# Side-chain swaps in a minibinder against a LytR/AlgR family regulator

The target is a LytR/AlgR family response regulator transcription factor from an unclassified Lacihabitans, possibly just one domain of it.

Target sequence: MKINIGSRTKIDVAKMLFCKSEANYTRVFLNDGSVVLTSTNLGKIEERLGKTSYLVRPNRSFLINIKYASFLGGSETILLKTGEEIKVSRRRKALIIRHFENI

Starting binder: MFSKKDIEEFRRLFERLERLVKRSKNKSKALSKLMESFREFLKRKDREALEEMYRRHKKFMKKYFGELIKKGEEEIIDILFELLKKAREILKKN

Nothing was measured in a laboratory: all structures and outcomes here are computed predictions.

## 1. K62M, G66K, L84V and R88E

After these swaps, the binder is predicted to bind far more loosely. The mutant cannot be placed reliably on the target, so only the old contacts offer clues. In binder helix 4, R88 forms a salt bridge with target E85, hydrogen-bonds to S75 and lies against L72, while L84 touches target L79. In helix 3, K62 shares a backbone hydrogen bond with target T82, and G66 skims target N31 to G33. Glutamate at 88 would face a like charge, and lysine at 66 may lack room. The starting binder remains the working design.

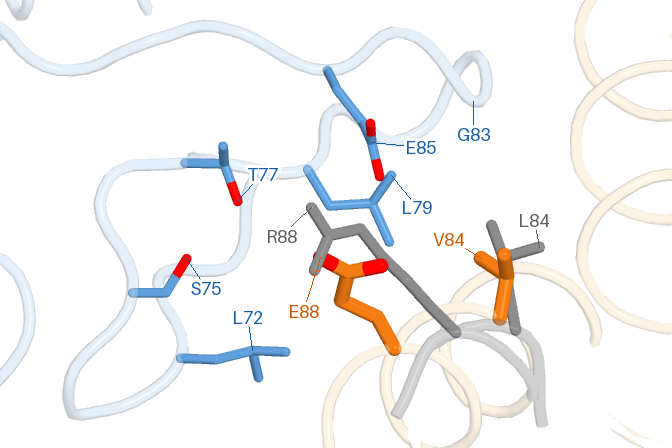
R88E and L84V near target L72, S75, L79 and E85, with old side chains gray, new ones orange and target residues blue. In every panel, a dashed line is a polar contact in that particular model; the text counts only contacts that most of the models share.

## 2. K62T, F81I and R88Y

This set is a large predicted loss for binding, with no dependable model of the complex. Binder F81 normally spreads its ring over target A69, S70, L79, L80 and K81. Branched isoleucine may cover that patch poorly, and tyrosine at 88 lacks the charge that pairs with target E85.

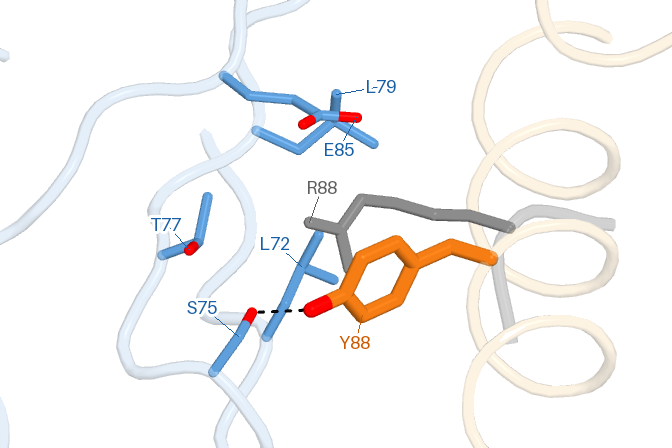
R88Y beside target L72, S75, T77, L79 and E85.

## 3. K62H, F81V, L84K and R88K

Introduced into the binder, these swaps give a computed affinity that is severely compromised. The binding arrangement is again uncertain. Lysine preserves the charge at 88, but valine removes the ring at 81, and L84K puts a charge next to the hydrophobic target L79. Any of the four swaps could contribute.

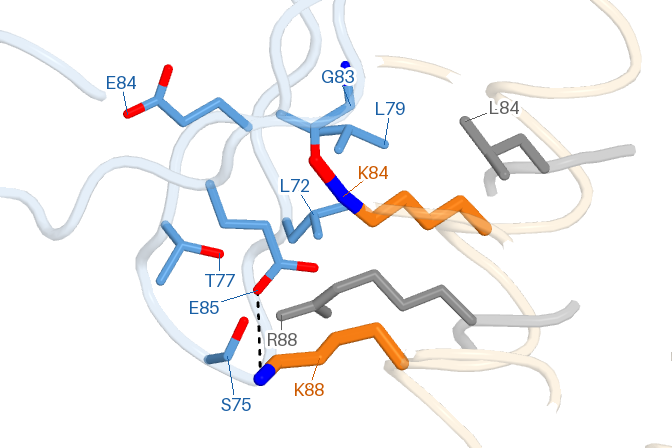
R88K and L84K near target L72, S75, L79 and E85.

## 4. F65L, F81W and R88L

With these swaps, the binder is expected to bind much more loosely. In helix 3, F65 reaches target L17, N31, Y68, K81 and T82, whereas leucine retains only the last two. Tryptophan at 81 meets the same target residues as phenylalanine. Leucine at 88 rests on target L72, L79 and E85 but cannot form arginine's polar bonds.

The salt bridge from binder D78 to target K81 also disappears, as does the hydrogen bond from binder K85 to target S70. New nonpolar contacts, including binder I69 against target N31, apparently do not compensate.

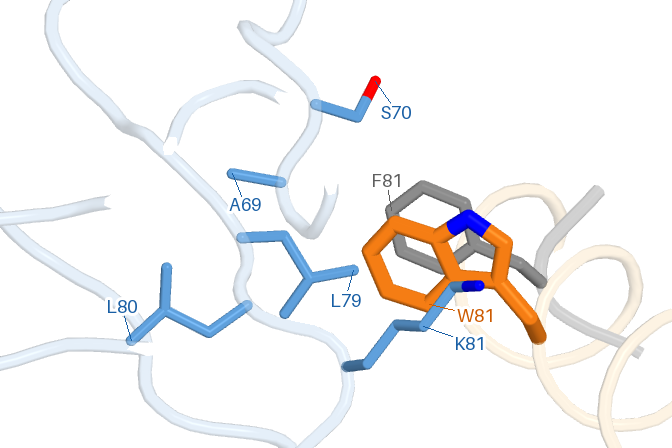
F81W against target A69, S70, L79, L80 and K81.

## 5. K58R, K62A, K70E and K85R

The combination is modelled as a heavy loss for binding. At 58, in helix 3, arginine trades lysine's salt bridge with target E85 for simple contact and a hydrogen bond to the backbone of target G83. Binder A62 keeps the bond to target T82, which uses only backbone atoms. Binder E70 no longer touches target D32, perhaps because both are acidic. Binder R85 gives up the hydrogen bond to target S70 and leans on L72, while binder R88 loses its bond to target S75. The net loss of polar contacts may explain the result.

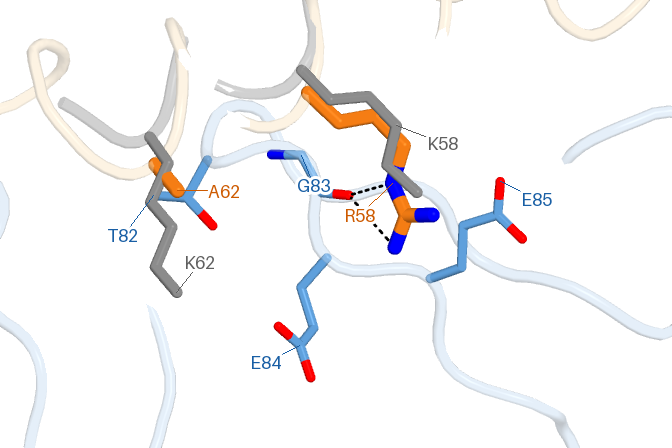
K58R and K62A alongside target T82, G83, E84 and E85.

## 6. F65Y, K70A, F81H and L84A

In the binder, these swaps give a predicted affinity that is improved. Binder H81 stays against target L79, L80 and K81, leaves A69 and adds a hydrogen bond to S70. A compact ring with polar nitrogens plausibly suits this patch, where a serine adjoins leucines. Binder Y65 keeps target L17, K81 and T82 but releases N31 and Y68. Alanine at 70 lets go of target D32, and alanine at 84 only grazes L79.

Elsewhere, binder Y54, K62 and I77 gain contact with target E85, G83 and K81, respectively. Binder K85 and R88 lose their hydrogen bonds to target S70 and S75. No swap can be credited alone, and all four are carried into the new working design.

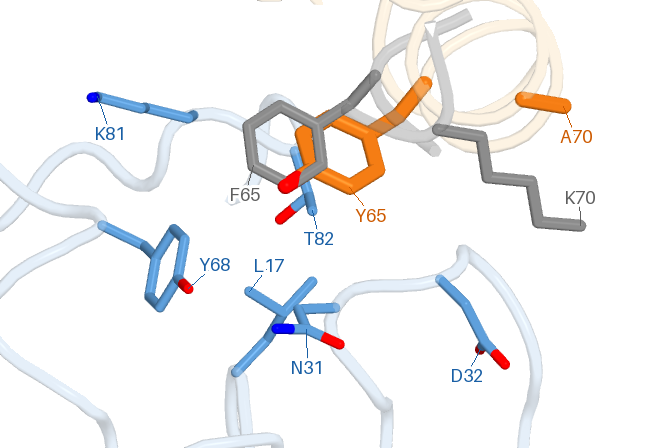
F65Y and K70A near target L17, N31, D32, Y68, K81 and T82.

## 7. H81A, R88N and K92S

After these swaps, the binder is predicted to hold on far more loosely. Alanine at 81 loses the bond to target S70 and the contacts with L79 and L80, probably leaving the patch uncovered. Binder N88 keeps target L72 and bonds to S75, but has no salt bridge to E85. Near the end of helix 4, K92 touches target G74 and S75 and bonds to the G74 backbone. Serine there merely touches G74.

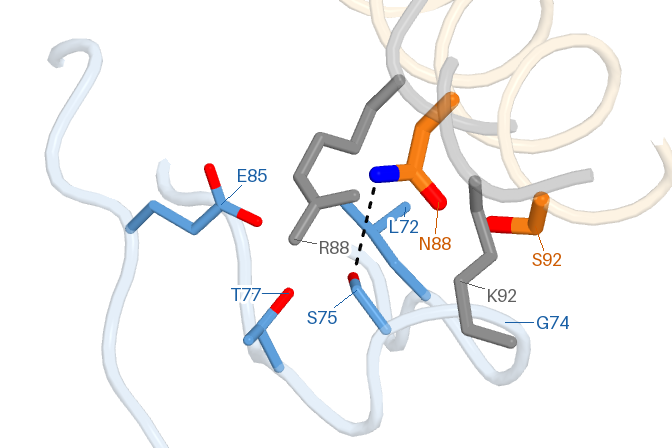
R88N and K92S near target L72, G74, S75 and E85.

## 8. K62I, Y65H, G66S and I77K

These swaps are a major computed loss for binding, and the mutant has no trustworthy placement. Histidine offers target L17 a smaller, more polar ring than binder Y65 does. Binder I77 lies against target K81, so lysine there would bring two positive charges together. The swaps at 62 and 66 further cloud the cause.

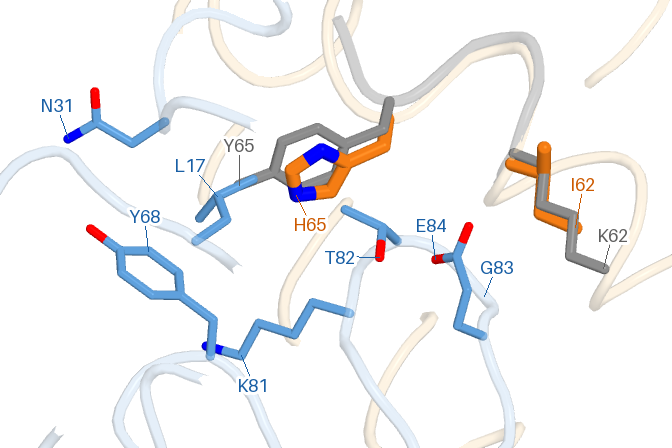
Y65H and K62I, with the mutant laid onto the working design's pose, near target L17, K81, T82 and E84.

## 9. K58E, K62Y and E89D

Built into the binder, these swaps leave the expected affinity badly compromised. Glutamate at 58 loses the salt bridge to target E85, which would now tend to repel it, and binder Y54 loses its close packing against that residue. Binder Y62 scarcely reaches target T82, giving up the backbone bond and the contacts with G83 and E84. Position 89 makes no lasting contact in either form, so the trouble more likely lies in helix 3.

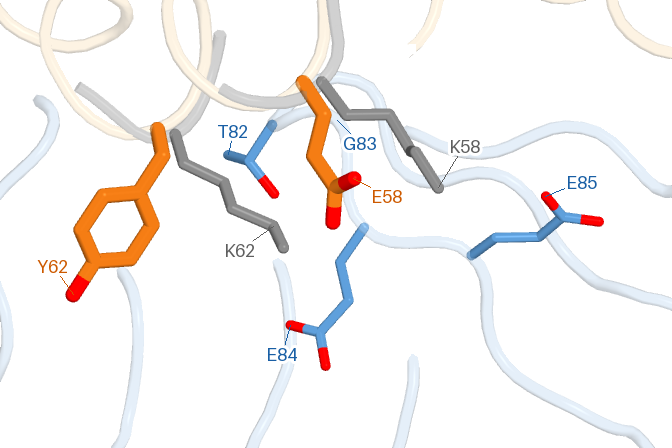
K62Y and K58E facing target T82, G83, E84 and E85.

## 10. M61Y, D78E, A84G and K92E

Carrying these swaps, the binder is modelled as binding much more loosely. No reliable complex emerges. Tyrosine may be too bulky where binder M61 meets target T82, and glutamate lengthens the side chain at 78 that pairs with target K81. Glycine at 84 could destabilize helix 4, while glutamate at 92 cannot donate lysine's hydrogen bond to target G74. These possibilities cannot be separated.

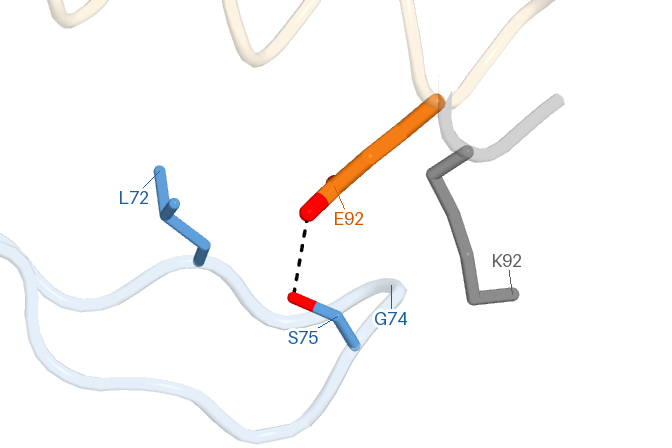
K92E beside target L72, G74 and S75.

## 11. M61A, K62R and R88H

This set is predicted to be roughly binding-neutral. Alanine at 61 still touches target T82. Binder R62 preserves the backbone bond to T82 and adds a salt bridge to target E84. Binder H88 replaces arginine's salt bridge with hydrogen bonds to target S75 and E85, while resting against L72 and T77.

Meanwhile, binder K58 loses its bridge to target E85, and binder K92 leaves target G74. Gains and losses appear to cancel, and the working design is unchanged.

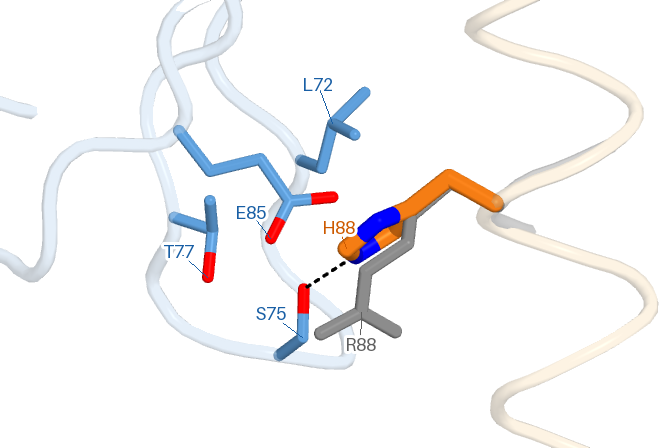
R88H among target L72, S75, T77 and E85.

## 12. Y65W, D78N and H81M

Together, these swaps give a computed affinity that is compromised. Binder W65 keeps target L17 and T82 but leaves K81, reaching F29, G33 and V35 instead. Neutral asparagine at 78 loses the salt bridge to target K81. Methionine at 81 covers target L79 to K81 without bonding to S70. Binder K58 also loses its bridge to target E85, and binder M61 leaves T82. The larger ring's new contacts seem not to repay these losses.

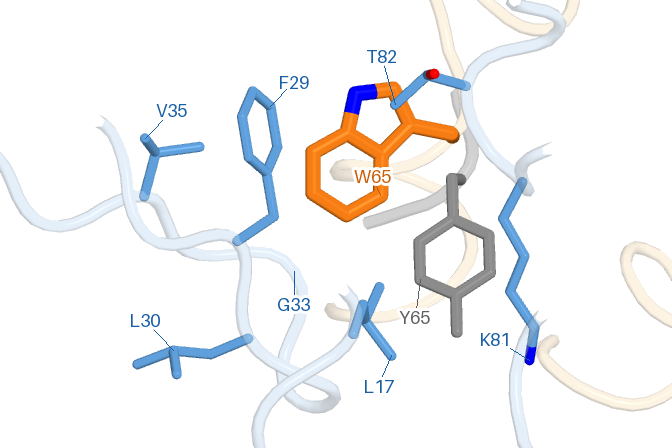
Y65W near target L17, F29, G33, V35 and T82.

## 13. K58R, H81W and K85E

After these swaps, the binder is expected to bind far more loosely. Binder R58 keeps the salt bridge to target E85 and also touches L79 and G83. Tryptophan at 81 extends to target A69 but lacks the hydrogen bond to S70, a residue that binder E85 now only brushes. Binder K92 loses its bond to target G74, although binder R88 gains one to the T77 backbone. Poorer pairing around target S70 may matter, but the contacts do not fully explain so large a drop.

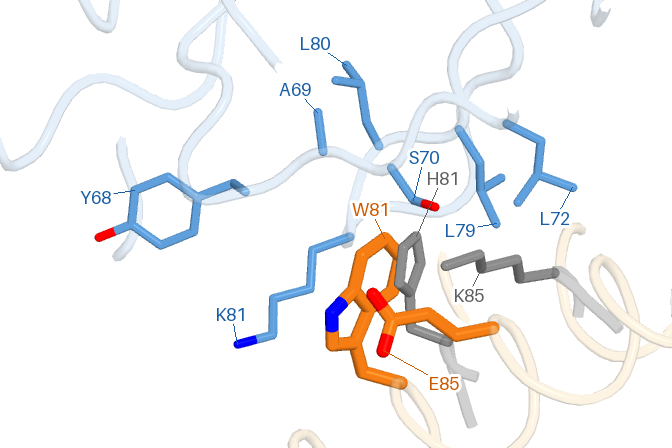
H81W and K85E near target A69, S70, L72, L79 and K81.

## 14. K58L, I69K and I77L

The trio is about binding-neutral in the prediction. Leucine at 58 lies against target G83 and E85 with no salt bridge. Binder K69 gives up isoleucine's contact with target D32, binder L77 leaves target K81, and binder K92 loses its bond to target G74. These contacts therefore seem dispensable here, and nonpolar contact may stand in for charge at 58. The swaps are not kept.

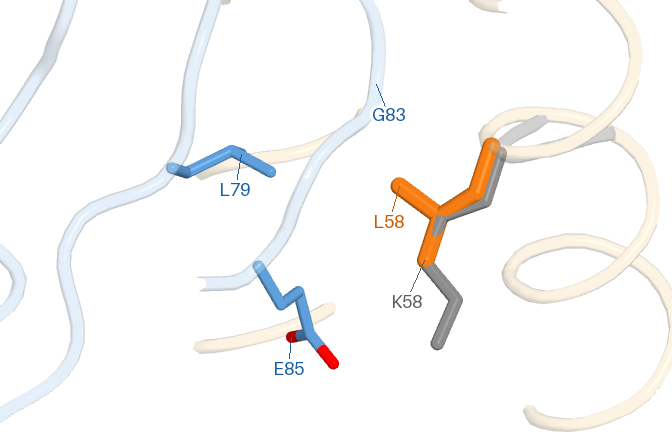
K58L beside target L79, G83 and E85.

## 15. Y54N, M61F, I77F and R88H

Introduced together, these swaps give a predicted affinity that is sharply compromised. The mutant's position on the target is unresolved. Binder Y54, in helix 3, both touches and hydrogen-bonds to target E85, which asparagine may be too short to reach. The new rings at 61 and 77 could crowd target T82 and K81. R88H was tolerated in mutant 11, so suspicion falls on the other swaps or on the combination.

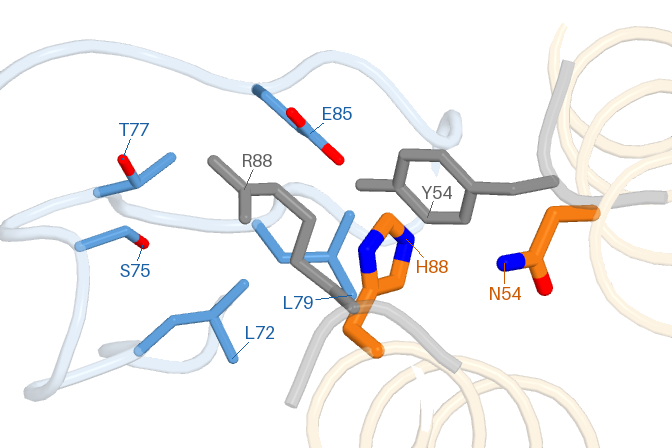
R88H and Y54N near target L72, S75, L79 and E85.

## 16. Y65R, K85W, R88N and K92S

With these swaps, the binder is computed to bind much more loosely, and no convincing complex forms. Arginine at 65 would replace a ring with a positive charge beside target L17 and K81. Tryptophan adds bulk where binder K85 touches target S70. R88N and K92S also occur in mutant 7, another large predicted loss, but neither is tested alone.

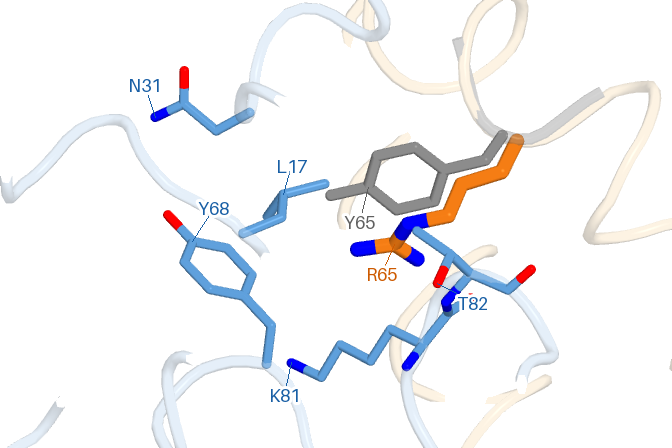
Y65R, with the mutant laid onto the working design's pose, near target L17, N31, Y68, K81 and T82.

## 17. K58R, K85V and K92D

These swaps are a predicted gain for binding. Binder R58 now combines a salt bridge to target E85 with a hydrogen bond to the G83 backbone, as arginine's several donor groups allow. Valine at 85 exchanges lysine's contact with target S70 for one with L72, a natural hydrophobic partner. Binder D92 still touches target G74 and bonds to the S75 backbone instead of the G74 backbone.

Binder R88 loses its bridge to target E85, so that pairing appears unnecessary here. K58R also occurs in mutants 5 and 13, both large predicted losses, and the credit belongs to the set. All three swaps join the working design.

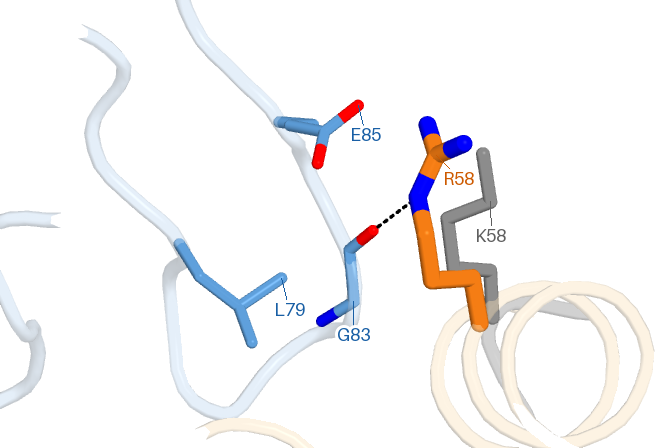
K58R beside target L79, G83 and E85.

## 18. Y65L, D78G, H81W and R88V

Placed in the binder, these swaps give a modelled affinity that is greatly compromised. With no credible placement, the explanation rests on what is removed: the ring against target L17, the acid paired with target K81, the histidine bonded to target S70 and the long side chain against target L72. Glycine may also loosen helix 4. The working design stands.

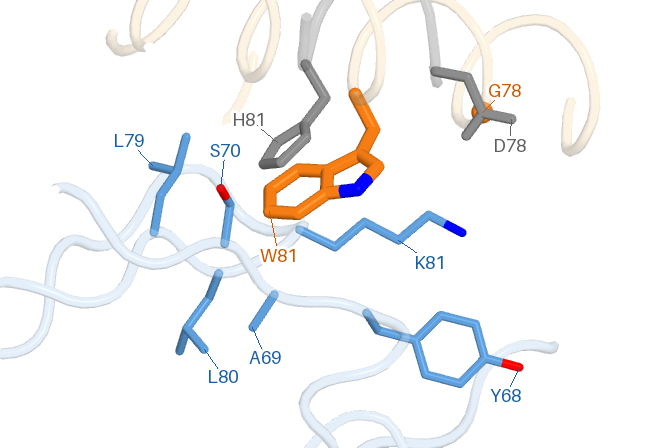
H81W and D78G near target A69, S70, L79, L80 and K81.

## The final design

Mutant 17 is the best design overall, with a confidently modelled interface and better predicted binding than the start. It carries K58R, F65Y, K70A, F81H, L84A, K85V and K92D.

Final sequence: MFSKKDIEEFRRLFERLERLVKRSKNKSKALSKLMESFREFLKRKDREALEEMYRRHRKFMKKYYGELIAKGEEEIIDILHELAVKAREILDKN

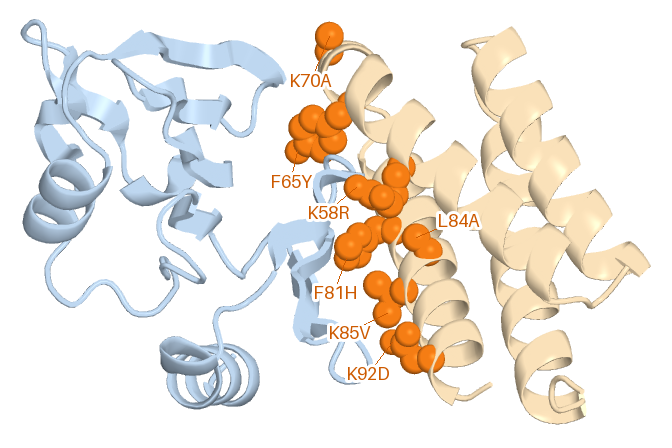
The whole final complex, with the target pale blue, the binder pale orange and side chains that differ from the start as orange spheres.

## What this target wants from a binder

Every mutant combines several swaps, so these preferences are inferences. Along binder helix 3, the predictions favor tyrosine at 54 and arginine at 58 facing target E85, with leucine tolerated at 58. They favor methionine or alanine at 61, and lysine or arginine at 62, where the backbone bonds to target T82. Position 65 seems to need a six-membered aromatic ring against target L17, K81 and T82, with tyrosine in the best design.

Along helix 4, they favor aspartate at 78 for target K81 and histidine at 81 to touch target L79 while bonding to S70. Alanine suffices at 84. Valine at 85 and arginine at 88 cover target L72, with histidine tolerated at 88 in one combination. Aspartate at 92 pairs with the target S75 backbone.

The predictions argue against acids at binder 58 or 88 near target E85, aromatic bulk at 61, replacing G66 or D78, and either small aliphatic residues or tryptophan at 81. Each appears only in mutants predicted to bind less well.